A cysteine sits in a surface loop of this target, an MmcB family DNA repair protein from Phascolarctobacterium faecium, with arginines and a lysine close by. An 89-residue minibinder is modelled against that patch. Every structure and binding effect described here is inferred by computation, and none is observed in an experiment.

The target sequence: MTEVEIQKRIAYQFGLINGNIVLPNVFLPAGRCGQYEADLLYITPKRYCTEIEIKISMADFKADLKKKIYHTSDIVRNFYYAFPHELYQENSTEINQILSDSDAGIMAVKDFQGRCVRILRDPKPRRHIEPIKEQKLYDLLRIGCMKWYTANRM

The starting binder: GSDEMTAEELKEKLKKIIEKIGKELGVDPEDVEQVIEDAFIMVDDAARNHDDEDEEERKKRMKKISKIFLKVLIPKFKADLLEAKAKRQ

Predicted starting complex, target first:
Amino acid sequence: MTEVEIQKRIAYQFGLINGNIVLPNVFLPAGRCGQYEADLLYITPKRYCTEIEIKISMADFKADLKKKIYHTSDIVRNFYYAFPHELYQENSTEINQILSDSDAGIMAVKDFQGRCVRILRDPKPRRHIEPIKEQKLYDLLRIGCMKWYTANRM
Amino acid sequence: GSDEMTAEELKEKLKKIIEKIGKELGVDPEDVEQVIEDAFIMVDDAARNHDDEDEEERKKRMKKISKIFLKVLIPKFKADLLEAKAKRQ
């Protein structure tokens, strides 16, 4: 599965079915002046934010762990890694060992029969993180709406 | 009685519907079971408690979720069954 296909399947289940706002490829604040691009951000009706990082290979996953600023945004209450189902099955022992001390949740995304997202481990929430304010929600929604325009560049 | 449905009640109703459609379409029982298992995963995910959700909010949300599964998603489960049957041929 490609990263875009995984994004779409997560958005289907968490957005369409579960009623969250789901945004792909959005920049999030990190530290005083930093930022990084999240693969997916979803926002609950009470304005709590969850970040999802998609890894399609073990090499990409291990490289991600070395980046100091990534996945540290102070607006993100919950964080998941998402893997293709087959990648997780083949590497589950190593993935769980690497993440044993991490607060990250784990998702497996299935490409066939049901196209379901399976939550394999719940994240430990960053409980100090407040819901985003309504103006920030509006700003994120505006960015999300404009992605339709960018996707239809004809 | 209550108008809302528990996650377990929703799962049982979905199981019966998926089994009926699978039988009508001639889908292998093992594949029917897989589609049911996937539907159960989706119900459990949708039914997950949110940190700030009180009981009244949860009941209201479960009512909406049940409507989506029973009224909107049945064609999806039928398509999954047909896909499974086609893969065996």

At the outset, the binder's second helix lies across the target's Cys116, its third helix covers target Tyr12 and Ile17, and the loop between them reaches target Lys46 and Arg77. Each candidate alters the binder and is compared with the baseline, the best design so far.

The first candidate changes Asp45 to Asn in the second helix, where the aspartate hydrogen-bonds to target Gln13 and Asn18. Predicted binding rises sharply, and this becomes the baseline. The asparagine keeps both partners and adds a hydrogen bond to the backbone of target Val117. An amide can donate hydrogen bonds as well as accept them, which probably suits this spot better than a charged carboxylate.

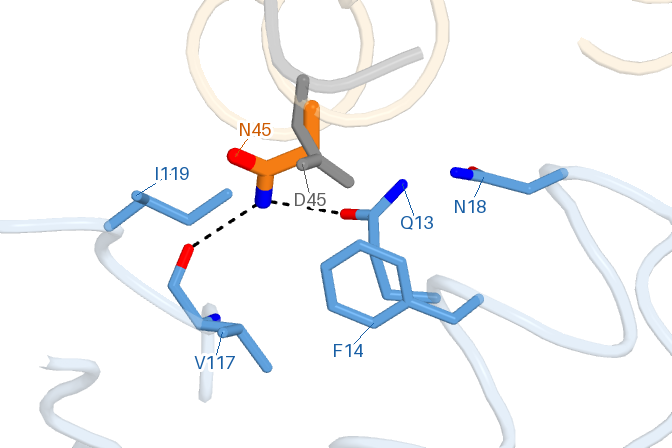
Asp45 to Asn near target Gln13, Asn18 and Val117, with the old side chain gray, the new one orange and target residues blue. Here and below, any dashes link polar atoms that lie close in one sampled model; a bond that most other predictions lack is treated as absent in the text.

Next come Asp52 to Trp and Phe69 to Tyr. The loop aspartate makes a backbone hydrogen bond to target Lys46, and the third-helix phenylalanine rests on target Ile17. The binder is predicted to bind more loosely. Tyrosine still meets Ile17, while tryptophan trades the backbone bond for contact with target Tyr48, possibly a poor exchange.

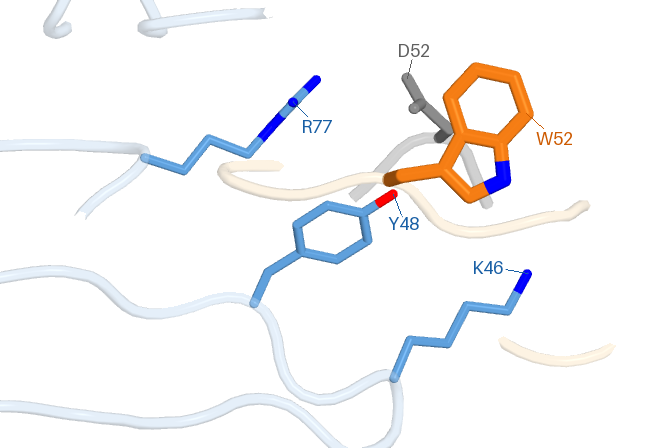
Asp52 to Trp beside target Lys46, Tyr48 and Arg77.

Leu73 to Ala trims a third-helix side chain that leans on target Ile17. The change appears inconsequential for predicted binding, and the baseline stays. Alanine only grazes target Tyr12 and Ile17, so the leucine's bulk seems dispensable.

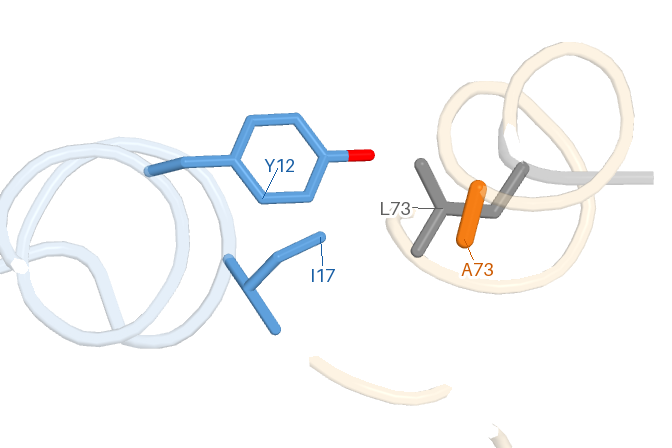
Leu73 to Ala opposite target Tyr12 and Ile17.

Asp38 to Glu and Asn45 to Gln lengthen two second-helix side chains. The aspartate touches target Gly114 and Cys116, and the asparagine links target Gln13, Asn18 and Val117. Relative to the baseline, this candidate is predicted to bind worse. Glutamate forms salt bridges with target Lys110 and Arg118, and glutamine bonds to the backbone of Val117 and Ile119 but lets go of Gln13. The longer side chains may overshoot their original partners.

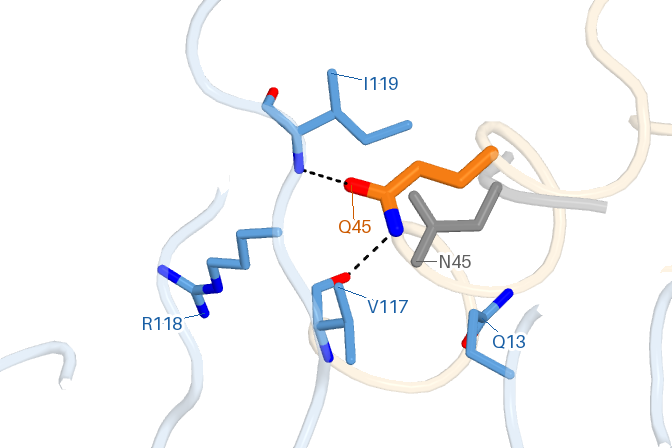
Asn45 to Gln among target Gln13, Val117, Arg118 and Ile119.

Asp31 to Lys and Glu53 to Lys reverse two charges that only brush target Gln113 and Lys46, respectively. Together they produce a predicted loss in binding. Neither lysine finds a lasting partner, and binder Asp52 loses its bond to Lys46. Added positive charge may be unwelcome near so many basic target residues.

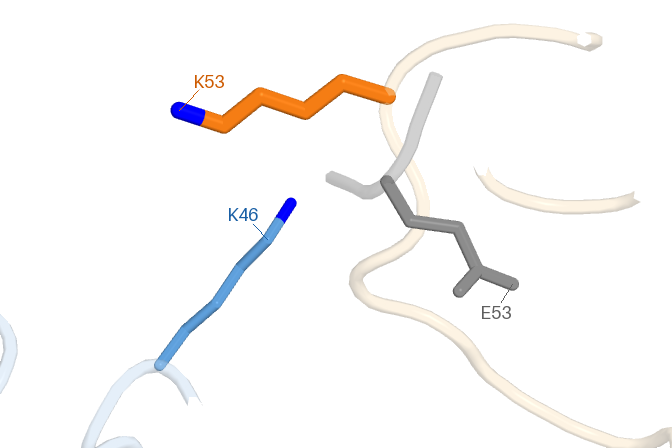
Glu53 to Lys near target Lys46.

The next candidate combines His50 to Gln, at a loop position with no stable contact, and Lys76 to Leu, at a third-helix position that skims target Tyr12 and Gly114. Binding is expected to increase, and both changes join the baseline. Glutamine hydrogen-bonds to target Asn20 and touches Thr44, while leucine settles against the Tyr12 ring. Either the polar link or the hydrophobic contact could explain the gain.

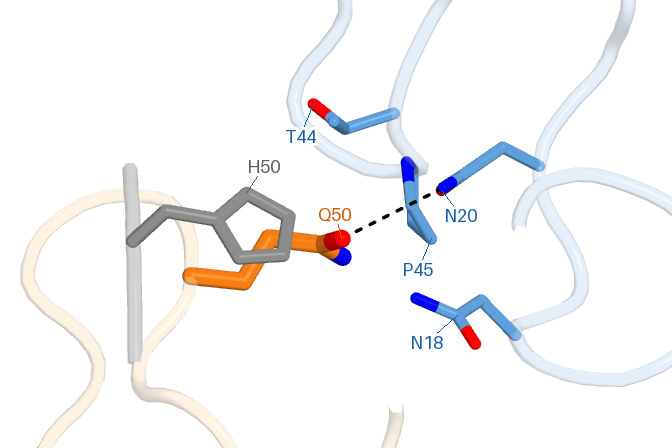
His50 to Gln near target Asn18, Asn20, Thr44 and Pro45.

Gln34 to Leu, Asn45 to Leu, Arg48 to Ala and Gln50 to Leu arrive together. Gln34 lies just within reach of target Lys110 and Gln113, Asn45 bonds to target Gln13 and Val117, Arg48 pairs with target Asp122, and Gln50 bonds to target Asn20. The binder is predicted to bind far more loosely, and no reliable bound arrangement emerges. Stripping out so many polar links is a plausible cause, though no single change can be blamed.

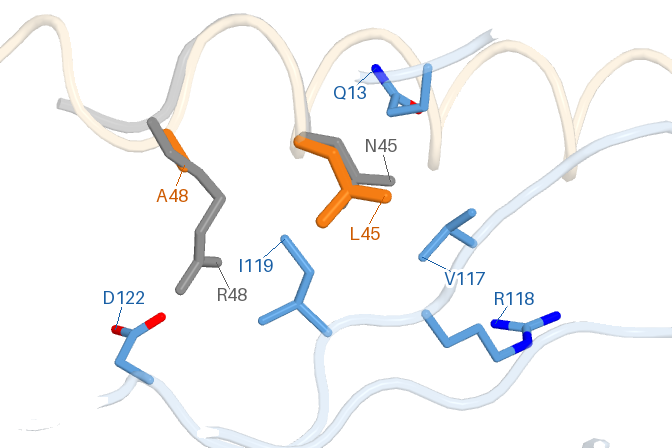
Asn45 to Leu and Arg48 to Ala, overlaid on the baseline's pose near target Gln13, Val117 and Asp122.

Another set is Gln34 to Glu, Asp52 to Gly, Ile65 to Val and Leu73 to Gln. Gln34 and Ile65 hardly reach the target, Asp52 now pairs with target Arg77 and Arg127, and Leu73 lies against target Tyr12 and Ile17. The set appears beneficial to predicted binding and becomes the baseline.

Glu34 forms a salt bridge with target Lys110, and Gly52 restores the backbone bond to target Lys46, perhaps because glycine lets the loop bend more freely. Val65 meets Ile17, and Gln73 hydrogen-bonds to Tyr12. The credit belongs to the group.

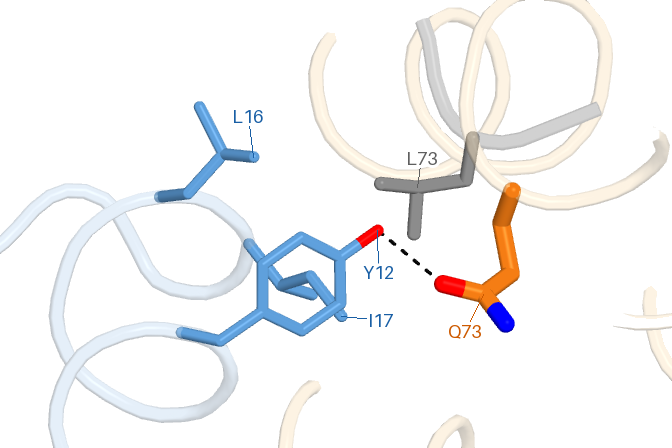
Leu73 to Gln beside target Tyr12, Leu16 and Ile17.

Asp31 to Lys returns, with Val65 to Met, Glu83 to Ile and Ala84 to Lys. Val65 contacts target Ile17, Glu83 touches target Phe112 and pairs with Arg115, and the other two only skirt the same target loop. This candidate is expected to bind worse than the baseline. Lys84 reaches target Gln113, but Met65 nearly leaves Ile17, and Lys31 and Ile83 hold nothing. Lost contacts and extra positive charge may both contribute.

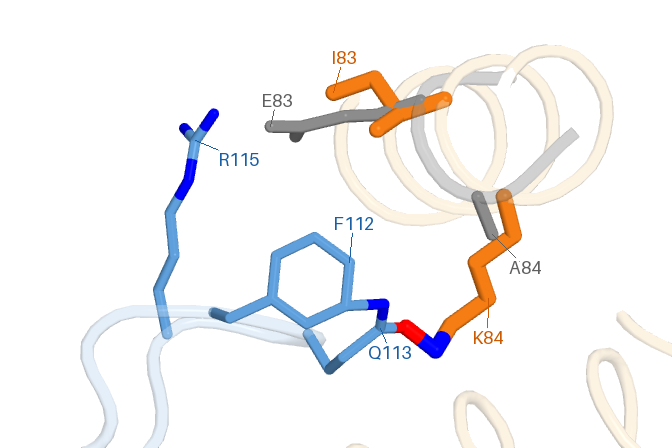
Glu83 to Ile and Ala84 to Lys near target Phe112, Gln113 and Arg115.

Asp80 to Asn neutralizes a third-helix residue that forms a salt bridge with target Arg115. It produces no net change in predicted binding and is not kept. The asparagine makes only glancing contact with Gly114 and Arg115, suggesting that this bridge adds little, perhaps because binder Glu83 also pairs with the arginine.

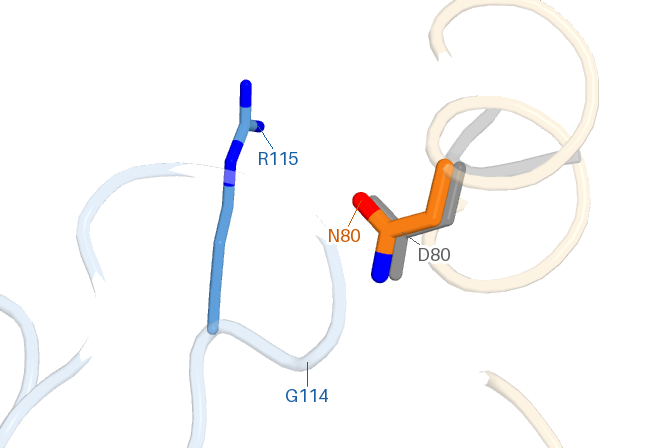
Asp80 to Asn next to target Gly114 and Arg115.

The following candidate carries Ala46 to Val, Glu57 to Tyr, Arg61 to Phe and Glu83 to Arg. Binder Ala46 and Arg61 sit at the fringe of target Asn18, while the glutamates pair with target Lys46 and Arg115. Binding is expected to fall steeply, and the model cannot place the binder with confidence. Crowding and the shift toward positive charge are possible causes, but there are no dependable contacts to decide between them.

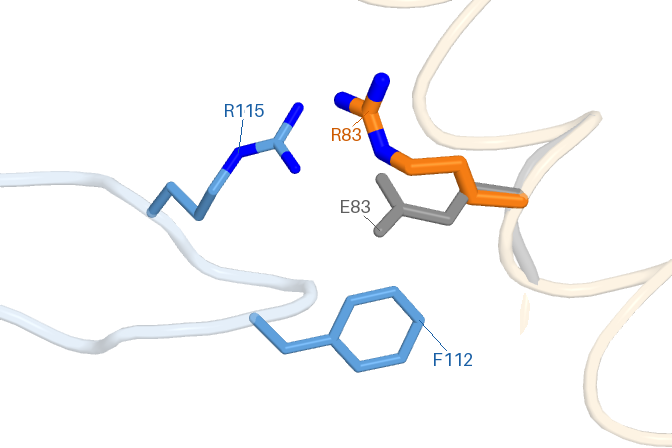
Glu83 to Arg, overlaid on the baseline's pose near target Phe112 and Arg115.

Glu57 to Trp, on its own, removes the third helix's salt bridge to target Lys46. The binder is predicted to bind as before, so the baseline stands. Tryptophan lies against target Pro45 instead. Either that contact compensates or the bridge matters little.

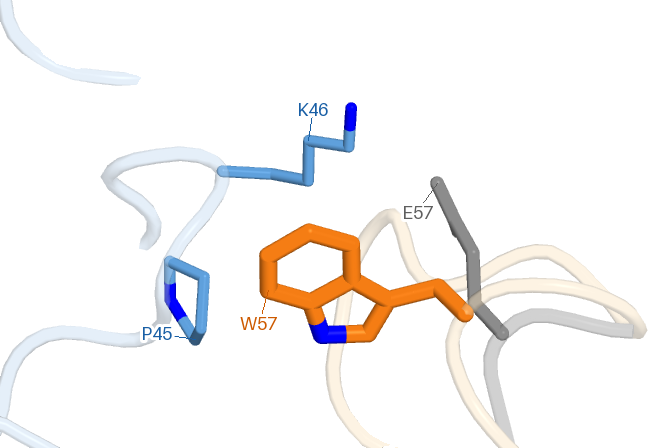
Glu57 to Trp beside target Pro45 and Lys46.

Phe69 to Glu and Leu76 to Ser replace side chains that cover target Ile17 and Tyr12, respectively. The pair appears detrimental to predicted binding. Glutamate scarcely reaches Ile17, serine loses touch with the target, and binder Ile68 also leaves Ile17. Uncovering this hydrophobic patch is the likely cost.

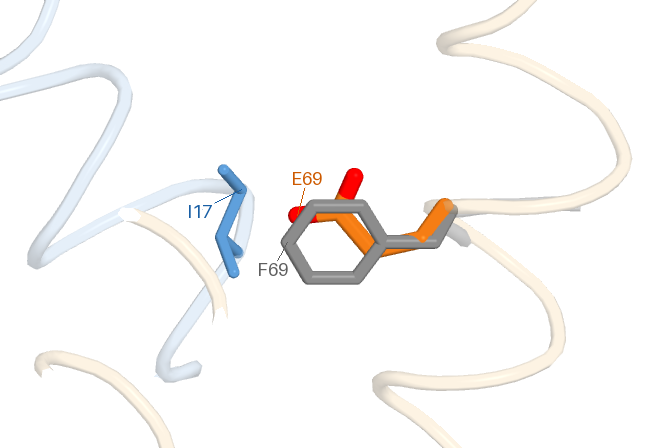
Phe69 to Glu opposite target Ile17.

Lys20 to Glu alters a first-helix position away from the interface, and Glu83 to Lys reverses a charge that contacts target Phe112 and Arg115. This candidate is expected to bind about the same and is set aside. Glu20 finds no partner, and Lys83 sits near the like-charged Arg115. That bridge seems expendable too, although the swaps cancel in net charge, which may soften the effect.

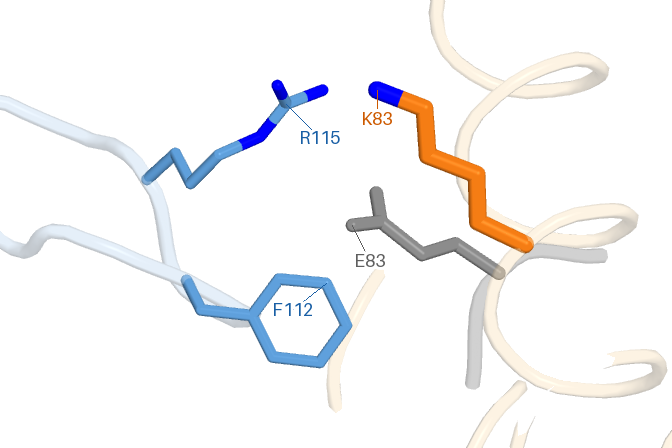
Glu83 to Lys near target Phe112 and Arg115.

Ile41 to Pro alters a second-helix residue that rests on target Cys116 and Arg118. It produces a predicted loss in binding. Proline keeps Cys116 but not Arg118, and binder Glu37 loses its salt bridge to that arginine. Proline also lacks the backbone hydrogen that a helix needs, so local distortion may add to the cost.

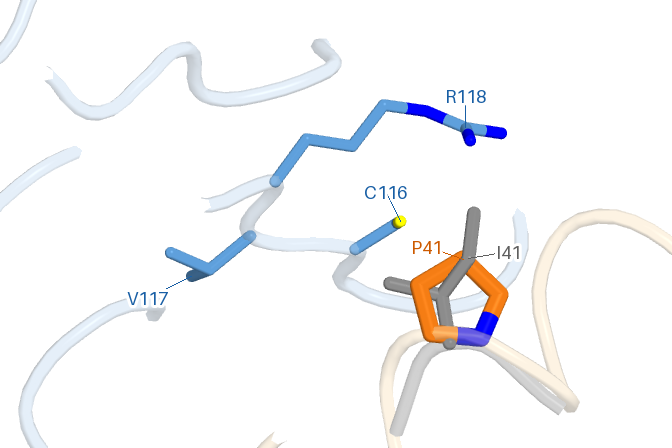
Ile41 to Pro against target Cys116, Val117 and Arg118.

Gly52 to Asp and Gln73 to Phe replace the residues that hydrogen-bond to target Lys46 and Tyr12. Binding is expected to drop sharply, with no trustworthy model of the complex. Earlier baselines tolerate Asp52, which casts some suspicion on the bulky phenylalanine, but neither change is tested alone.

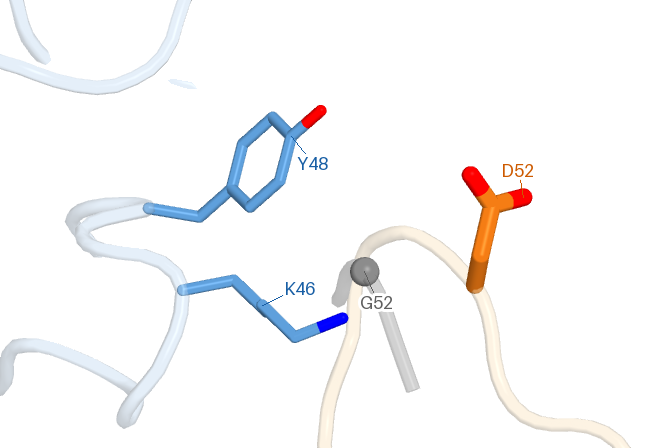
Gly52 to Asp, overlaid on the baseline's pose near target Lys46 and Tyr48.

Phe69 to His comes with Lys87 to Leu. The old side chains lie against target Ile17 and Phe112, respectively. After these changes, the binder is predicted to hold on more loosely. Histidine still touches Ile17, but leucine makes no lasting contact. The more polar ring may cover isoleucine less well, or the missing Phe112 contact may matter.

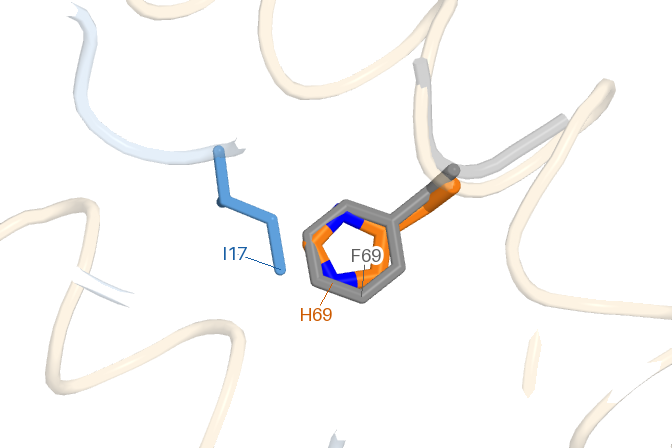
Phe69 to His against target Ile17.

Phe40 to Lys, Met42 to Leu, Asn45 to Gln and Gln50 to Phe make up another candidate. Phe40 has no regular partner, Met42 touches target Tyr12, Gln13 and Cys116, Asn45 bonds to target Gln13 and Val117, and Gln50 bonds to target Asn18 and Asn20. The combination appears strongly detrimental to predicted binding.

Lys40 stays out of contact, Leu42 loses Tyr12, and Gln45 again leaves Gln13 for the backbone of Val117 and Ile119. Phe50 spreads over the target's surface but gives up its hydrogen bonds. That extra packing seemingly cannot make up for the disrupted polar network.

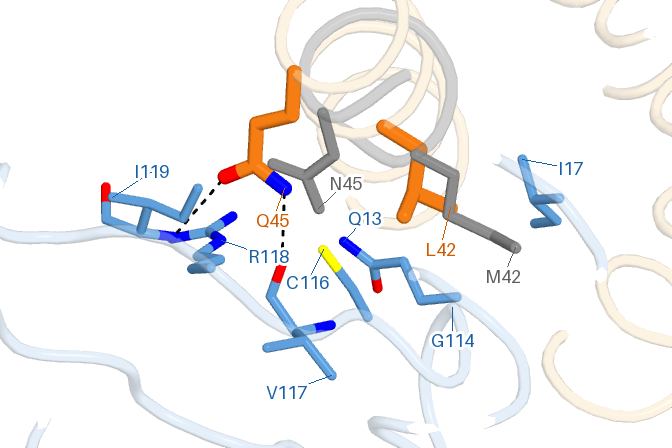
Asn45 to Gln and Met42 to Leu near target Gln13, Cys116, Val117 and Ile119.

The best design overall carries Gln34 to Glu, Asp45 to Asn, His50 to Gln, Asp52 to Gly, Ile65 to Val, Leu73 to Gln and Lys76 to Leu. It is predicted to bind far better than the start, with a confidently modelled interface.

Its sequence: GSDEMTAEELKEKLKKIIEKIGKELGVDPEDVEEVIEDAFIMVDNAARNQDGEDEEERKKRMKKVSKIFLKVQIPLFKADLLEAKAKRQ

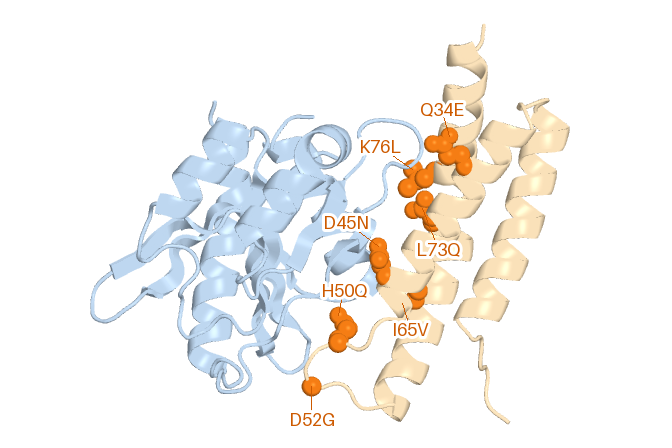
The final complex, with the target pale blue, the binder pale orange and side chains that differ from the start as orange spheres.

For this target, the predictions most clearly favor asparagine at binder position 45, a short, neutral amide linking target Gln13 to the Val117 backbone. Around it, they favor Ile41 and Met42 over target Cys116, with Asp38 against the Gly114 backbone.

The remaining preferences rest on grouped changes. Binder Val65, Phe69 and Leu76 give hydrophobic cover to target Ile17 and Tyr12, while Gln73 offers the tyrosine a hydrogen bond. In the binder's loop, the models favor an amide at 50 for target Asn18 and Asn20, glycine at 52, and Arg48 facing target Asp122. Glu34 suits target Lys110, whereas the salt bridges from binder positions 57, 80 and 83 each look replaceable.

The predictions argue against proline at 41, longer or hydrophobic side chains at 45, polar replacements at 69, added net positive charge, and trading the central hydrogen bonds for hydrophobic bulk.